Sequence variants of a minibinder against a putative gamma-glutamylcyclotransferase from Moorella

The binder covers a mixed surface of loops, strands and helices on its target, a putative gamma-glutamylcyclotransferase from Moorella. Aromatic and aliphatic side chains lie among acidic and basic ones across this patch. Every structure and every statement about binding given here comes from computational prediction, and none has been measured.

Target sequence: MLKQEKIPIFVYGTLMSIHSNRMRSLGGDGPYLGVLHGYAIYQVAYDFPGIVPEPGGKVMGEVFYIPQQAFASLDRYEGVPDLYRREEAEVEMARGGTVRAQVYVWNGGPEGRKIPFSEQPWRPKV

Starting sequence of the 90-residue minibinder: GISEEEFRRRLKKLVKKLVHSARNPITDDVFEQVLELFKKYGMEEELREFKANISGMSDEEALEKAEELLRAVIARGATFEELEKAFSPQ

The binder begins with its first helix lying across the site, supported by its fourth helix, one residue of its second helix and several loop residues. Each round is compared with the working design, the best variant up to that point.

In round 1, the p.Leu63Phe substitution is predicted to reduce affinity for the target. Leu63, in the binder's fourth helix, rests against target Tyr77, whereas the phenylalanine variant cannot be placed reliably. The larger, flatter ring may not fit the space that leucine occupies, and leucine stays.

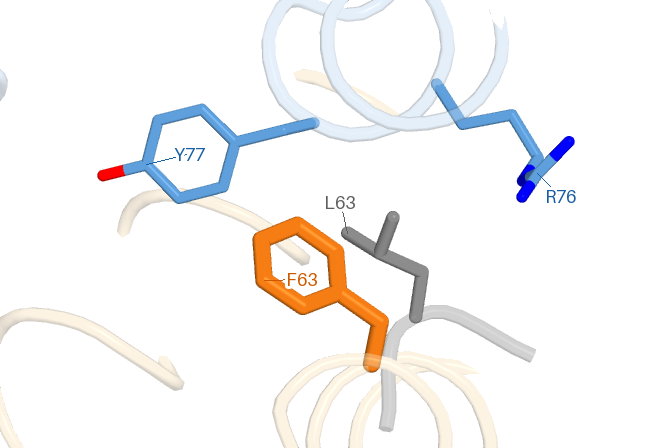
The p.Leu63Phe mutation beside target Arg76 and Tyr77, with the old side chain in gray, the new one in orange and target residues in blue. Throughout, dashed lines are the polar contacts of just the one model drawn; a bond that most other predictions lack is treated as absent in the text.

Round 2 examines p.Ile26Lys together with p.Pro89Val, and the prediction is reduced binding. Both binder residues lie in loops, Ile26 against target Val126 and Pro89 against target Tyr46. The variant's docking is uncertain. A charge at a nonpolar contact or the loss of proline's rigidity could be responsible, but the effects cannot be separated. Neither mutation is kept.

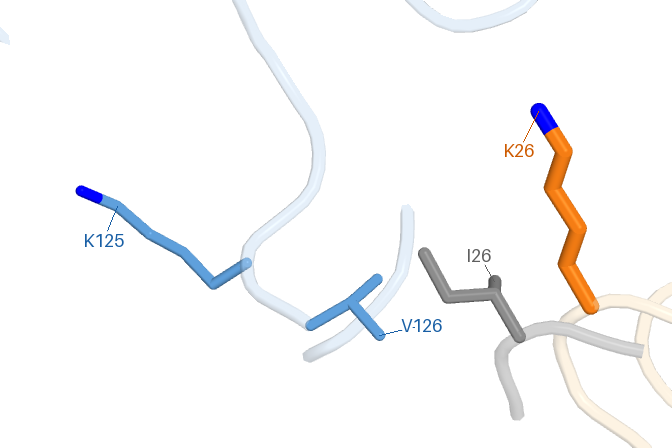
The p.Ile26Lys mutation beside target Lys125 and Val126.

Should the binder carry p.His20Phe, as in round 3, its affinity is expected to fall. His20, in the first helix, contacts target Thr14 and Asp47 and hydrogen-bonds to target Tyr77. Phenylalanine keeps a ring but lacks the nitrogens needed for that bond, which may explain why no dependable complex emerges. Histidine is retained.

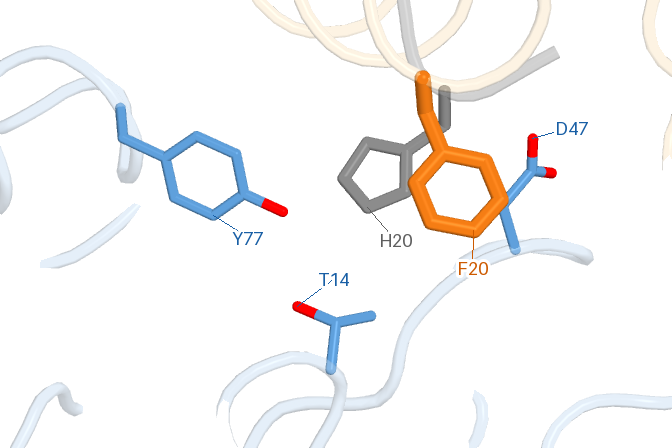
The p.His20Phe mutation with target Thr14, Asp47 and Tyr77.

In round 4, p.Glu60Asp is a strongly affinity-enhancing change for the modelled complex. This fourth-helix position forms a salt bridge with target Arg76 both before and after the mutation. Aspartate offers the same charge on a side chain one methylene shorter, and the contacts do not explain so large a gain. Asp60 enters the working design.

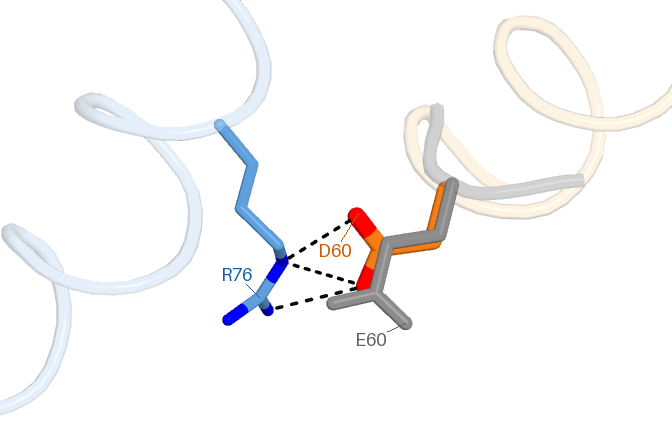
The p.Glu60Asp mutation next to target Arg76.

In the p.Lys12His variant of round 5, predicted binding is weaker than in the working design. Lys12, in the first helix, lies against target Gly79, Asp82 and Leu83 and forms a salt bridge with the aspartate. Histidine, shorter and mostly uncharged, makes only a hydrogen bond to Asp82. The lost packing or charge pairing may account for the decline, and the mutation is dropped.

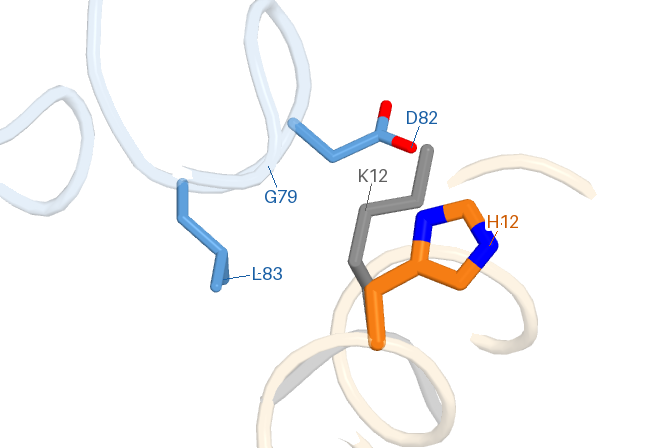
The p.Lys12His mutation with target Gly79, Asp82 and Leu83.

The p.Arg9Glu substitution in round 6 greatly reduces computed affinity. Arg9, in the binder's first helix, donates a hydrogen bond to the backbone of target Asp82. Glutamate cannot do the same and would bring negative charge near an acidic residue. Repulsion is plausible, although the variant gives no trustworthy arrangement to inspect. Arginine remains.

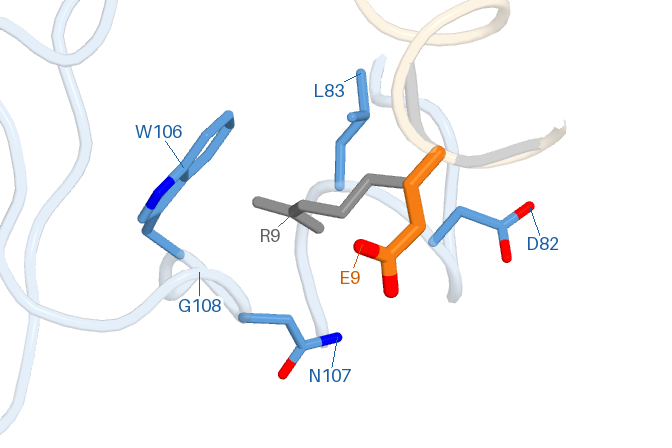
The p.Arg9Glu variant laid onto the earlier design's pose, near target Asp82, Leu83 and Trp106.

Round 7 combines p.Lys12Ala and p.Lys17Ser, and the prediction is enhanced binding. In the first helix, Ala12 gives up lysine's contacts with target Gly79 and Asp82 but still touches Leu83. Lys17 had rested on target Ala45 and Phe48, while Ser17 only grazes these residues and Asp47. Binder Lys13 also gains a contact with target Ala45. Smaller side chains may let the helix settle more comfortably, though neither mutation can be credited alone. Both are carried forward.

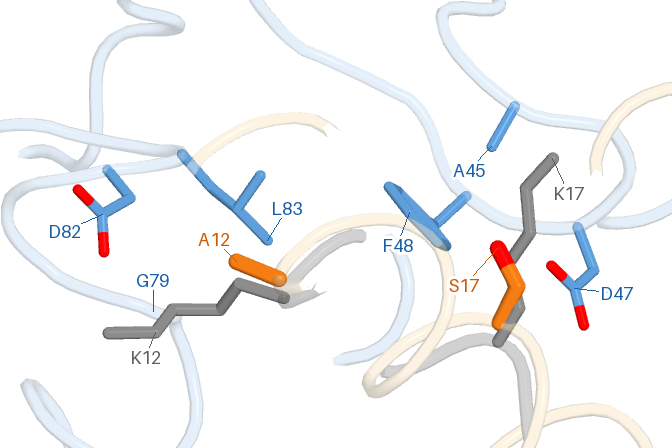
The p.Lys12Ala and p.Lys17Ser mutations with target Ala45, Asp47, Phe48, Gly79, Asp82 and Leu83.

If the binder takes on p.Asp60Tyr, as in round 8, its predicted affinity falls. Tyrosine lies against target Arg76 but cannot reproduce the salt bridge that aspartate makes. A bulky ring seems a poor exchange for a compact polar group here, so Asp60 stays.

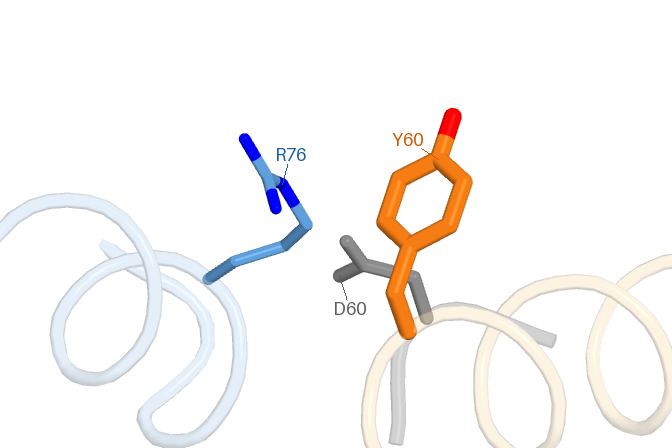
The p.Asp60Tyr mutation next to target Arg76.

For the modelled complex in round 9, p.Ser21Phe is a large affinity-enhancing change. Ser21, in the first helix, scarcely reaches target Asp47, whereas phenylalanine packs against both Tyr46 and Asp47. Binder Ser17 and His20 gain hydrogen bonds to that aspartate, and binder Asp60 adds packing with target Arg76, although binder Thr27 loses touch with target Tyr46. The ring probably fills vacant space and steadies the neighbouring polar contacts. Phe21 joins the working design.

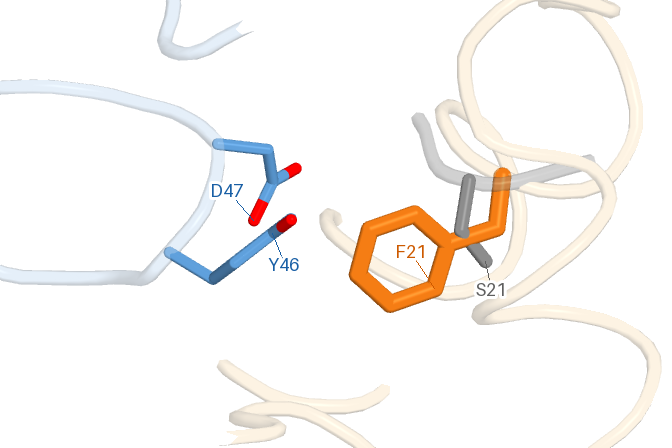
The p.Ser21Phe mutation beside target Tyr46 and Asp47.

In the p.Phe21His variant of round 10, computed binding is far weaker than in the working design. Histidine touches and hydrogen-bonds to target Asp47 but no longer covers Tyr46. Neighbouring binder His20 loses its hydrogen bonds to target Asp47 and Tyr77 and its contact with Phe48. New contacts from binder Arg9 to the target Asp82 backbone and from binder Leu63 to target Arg76 do not compensate. Position 21 appears to favor a nonpolar ring that reaches Tyr46, and phenylalanine is kept.

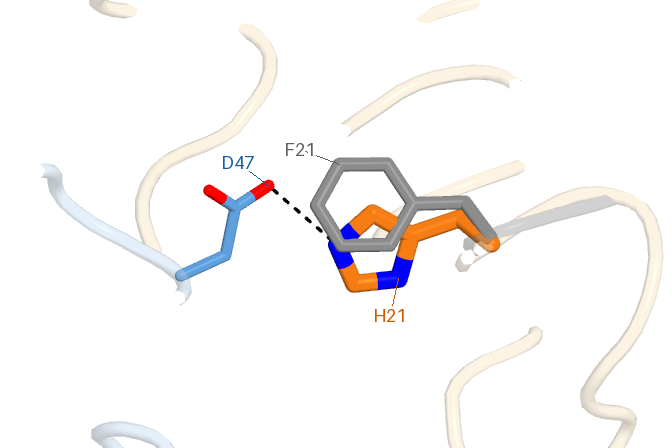
The p.Phe21His mutation near target Asp47, with the old binder laid onto the new pose.

In round 11, the p.Glu5Val substitution is about neutral with respect to predicted affinity. Neither side chain makes a lasting contact with the target from this position early in the first helix, consistent with the lack of effect. The working design keeps Glu5.

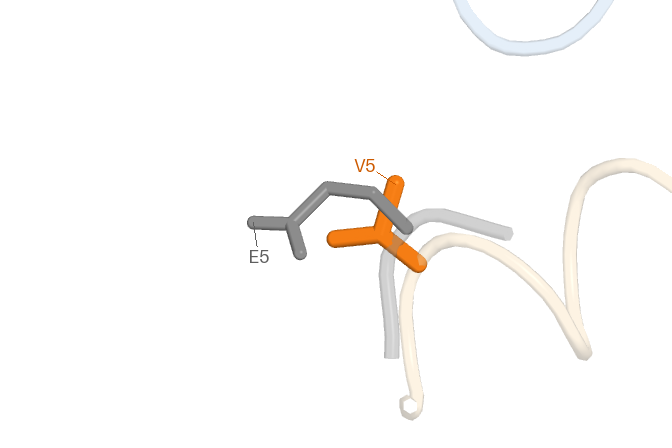
The p.Glu5Val mutation, with no target residue close enough to be drawn.

Round 12 examines p.Lys16Ser with p.Ser17Asp, and the prediction is sharply reduced binding. From the first helix, Lys16 lies against target Phe48 and Leu83, hydrogen-bonds to the backbone of Tyr77 and pairs with Glu78. Binder Ser17 hydrogen-bonds to target Asp47. The variant has no well-defined placement. Serine is probably too short to replace lysine, and aspartate would confront Asp47 with a like charge, so either mutation or both could be at fault. The pair is discarded.

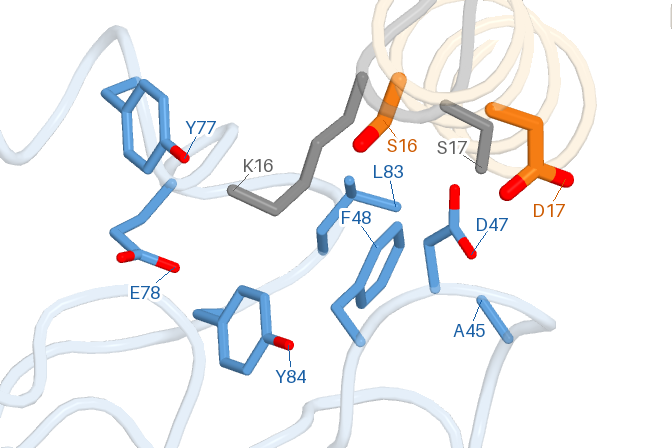
The p.Lys16Ser and p.Ser17Asp mutations with target residues including Asp47, Phe48, Tyr77, Glu78 and Leu83.

Should the binder carry p.Thr27Tyr, as in round 13, its affinity is expected to rise. Loop residue Thr27 has no persistent target contact in the working design. Tyrosine packs against target Tyr46 and Asp47 and hydrogen-bonds to the Asp47 backbone, while binder Ile26 gains a contact with target Pro124. The longer side chain seems to extend coverage of the target loop that Phe21 already engages. Tyr27 is carried forward.

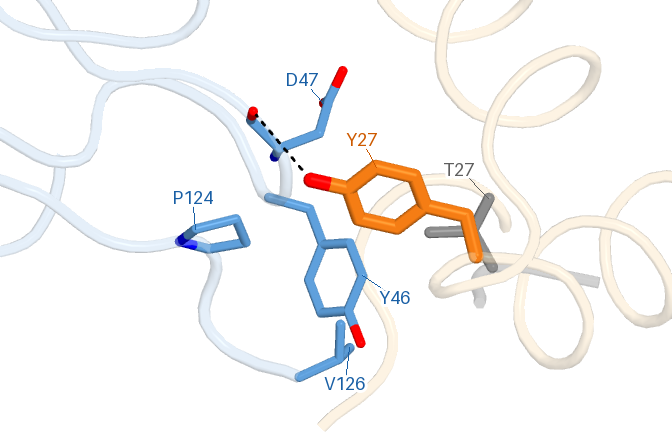
The p.Thr27Tyr mutation with target Tyr46, Asp47, Pro124 and Val126.

In round 14, p.Asp59Val with p.Asp60Gln is a roughly affinity-neutral change for the modelled complex. The fourth helix loses its salt bridges to target Arg22 and Arg76. In their place, Val59 rests on target Arg22 and Tyr77, and Gln60 touches and hydrogen-bonds to Arg76. Binder His20 and Leu63 gain packing with target Tyr77 and Arg76, respectively, and binder Arg23 no longer sits close to the like charge of target Arg22. These gains may offset the lost charge pairs. Both aspartates are retained.

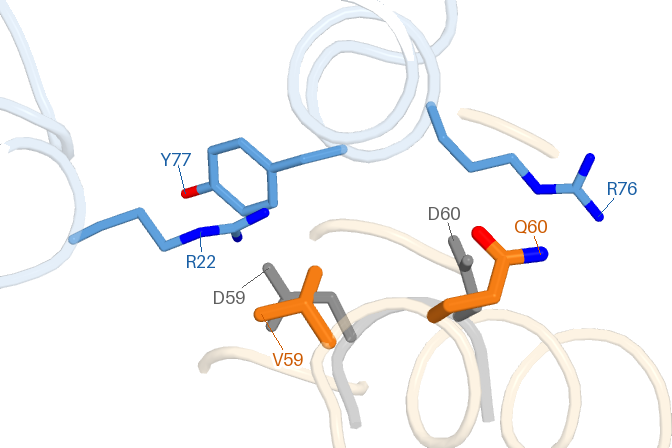
The p.Asp59Val and p.Asp60Gln mutations with target Arg22, Arg76 and Tyr77.

In the p.Asp60Glu variant of round 15, predicted binding is about as strong as in the working design. Glutamate makes no stable contact with target Arg76, and binder Tyr27 loses its hydrogen bond to the target Asp47 backbone. The contacts do not explain why reversing round 4 now costs so little. The advantage of aspartate may depend on the rest of the binder, which has since changed. Asp60 stays.

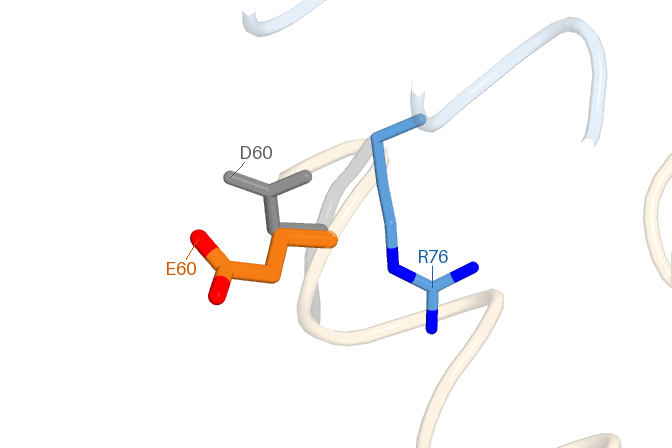
The p.Asp60Glu mutation next to target Arg76.

The p.Ser88Ile substitution in round 16 leaves computed affinity essentially unchanged. Ser88, in a loop near the binder's C terminus, only brushes target Tyr46, and isoleucine holds no consistent contact. Added hydrophobic bulk presumably offers little where it does not meet the target. The mutation is not adopted.

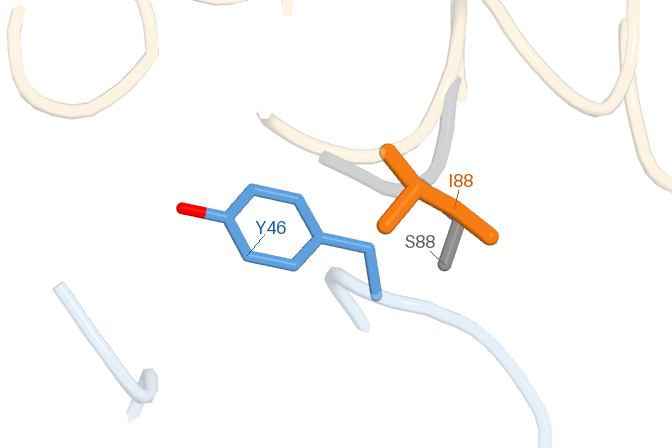
The p.Ser88Ile mutation near target Tyr46.

Round 17 examines p.Ile26Met, and the prediction is no appreciable change in binding. Methionine lies against target Pro124 and Val126 just as isoleucine does, although binder Tyr27 loses its hydrogen bond to the target Asp47 backbone. This nonpolar patch appears to accept either a branched or an unbranched side chain. Isoleucine is kept.

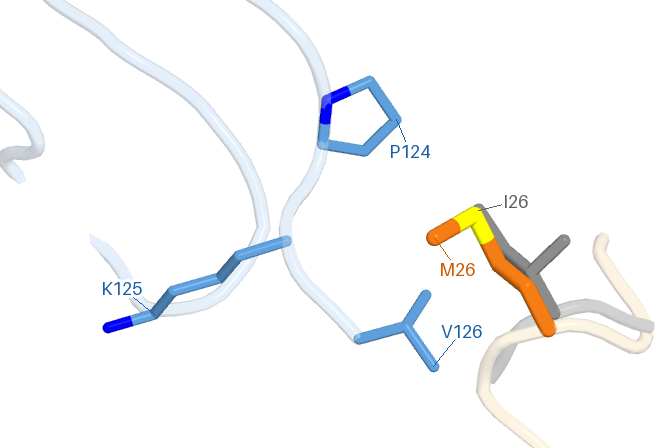
The p.Ile26Met mutation with target Pro124, Lys125 and Val126.

The best design overall is the one from round 13, carrying p.Lys12Ala, p.Lys17Ser, p.Ser21Phe, p.Thr27Tyr and p.Glu60Asp. It is predicted to bind far better than the starting design, and its interface is modelled with confidence.

Final sequence: GISEEEFRRRLAKLVKSLVHFARNPIYDDVFEQVLELFKKYGMEEELREFKANISGMSDDEALEKAEELLRAVIARGATFEELEKAFSPQ

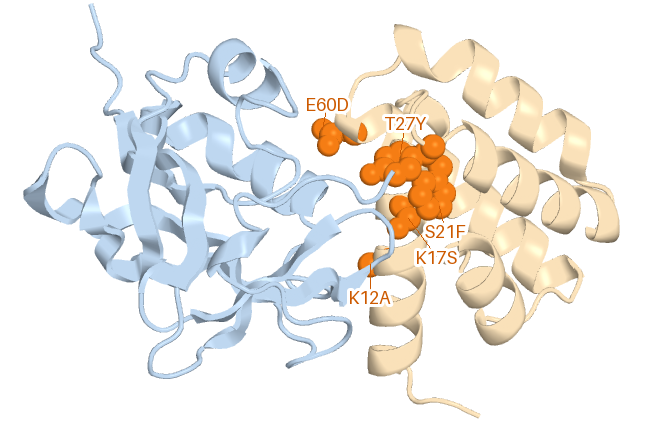
The whole final complex, with the target in pale blue, the binder in pale orange and the side chains that differ from the start as orange spheres.

The predictions favor a binder that covers target Tyr46 and Asp47 with aromatic side chains: a nonpolar ring at position 21 and a tyrosine at position 27. Along the first helix, they favor a hydrogen-bonding His20, a long, positive Lys16 directed at target Glu78, and small residues at positions 12 and 17, although the evidence for these last three comes from paired mutations. Binder Arg8 pairs with target Asp82, and binder Arg9 and Lys13 with target Glu111, so positive charge suits this end of the helix.

Elsewhere, the models favor leucine at binder position 63 and accept isoleucine or methionine at position 26. Aspartates at positions 59 and 60 complement target Arg22 and Arg76, though in the final design glutamate at 60, or valine and glutamine together, serve about as well. The predictions argue against acid at position 9, phenylalanine at 20 or 63, tyrosine at 60 and histidine at 12 or 21. They also disfavor combining lysine at 26 with valine at 89, or shortening Lys16 while placing an acid at position 17 beside target Asp47.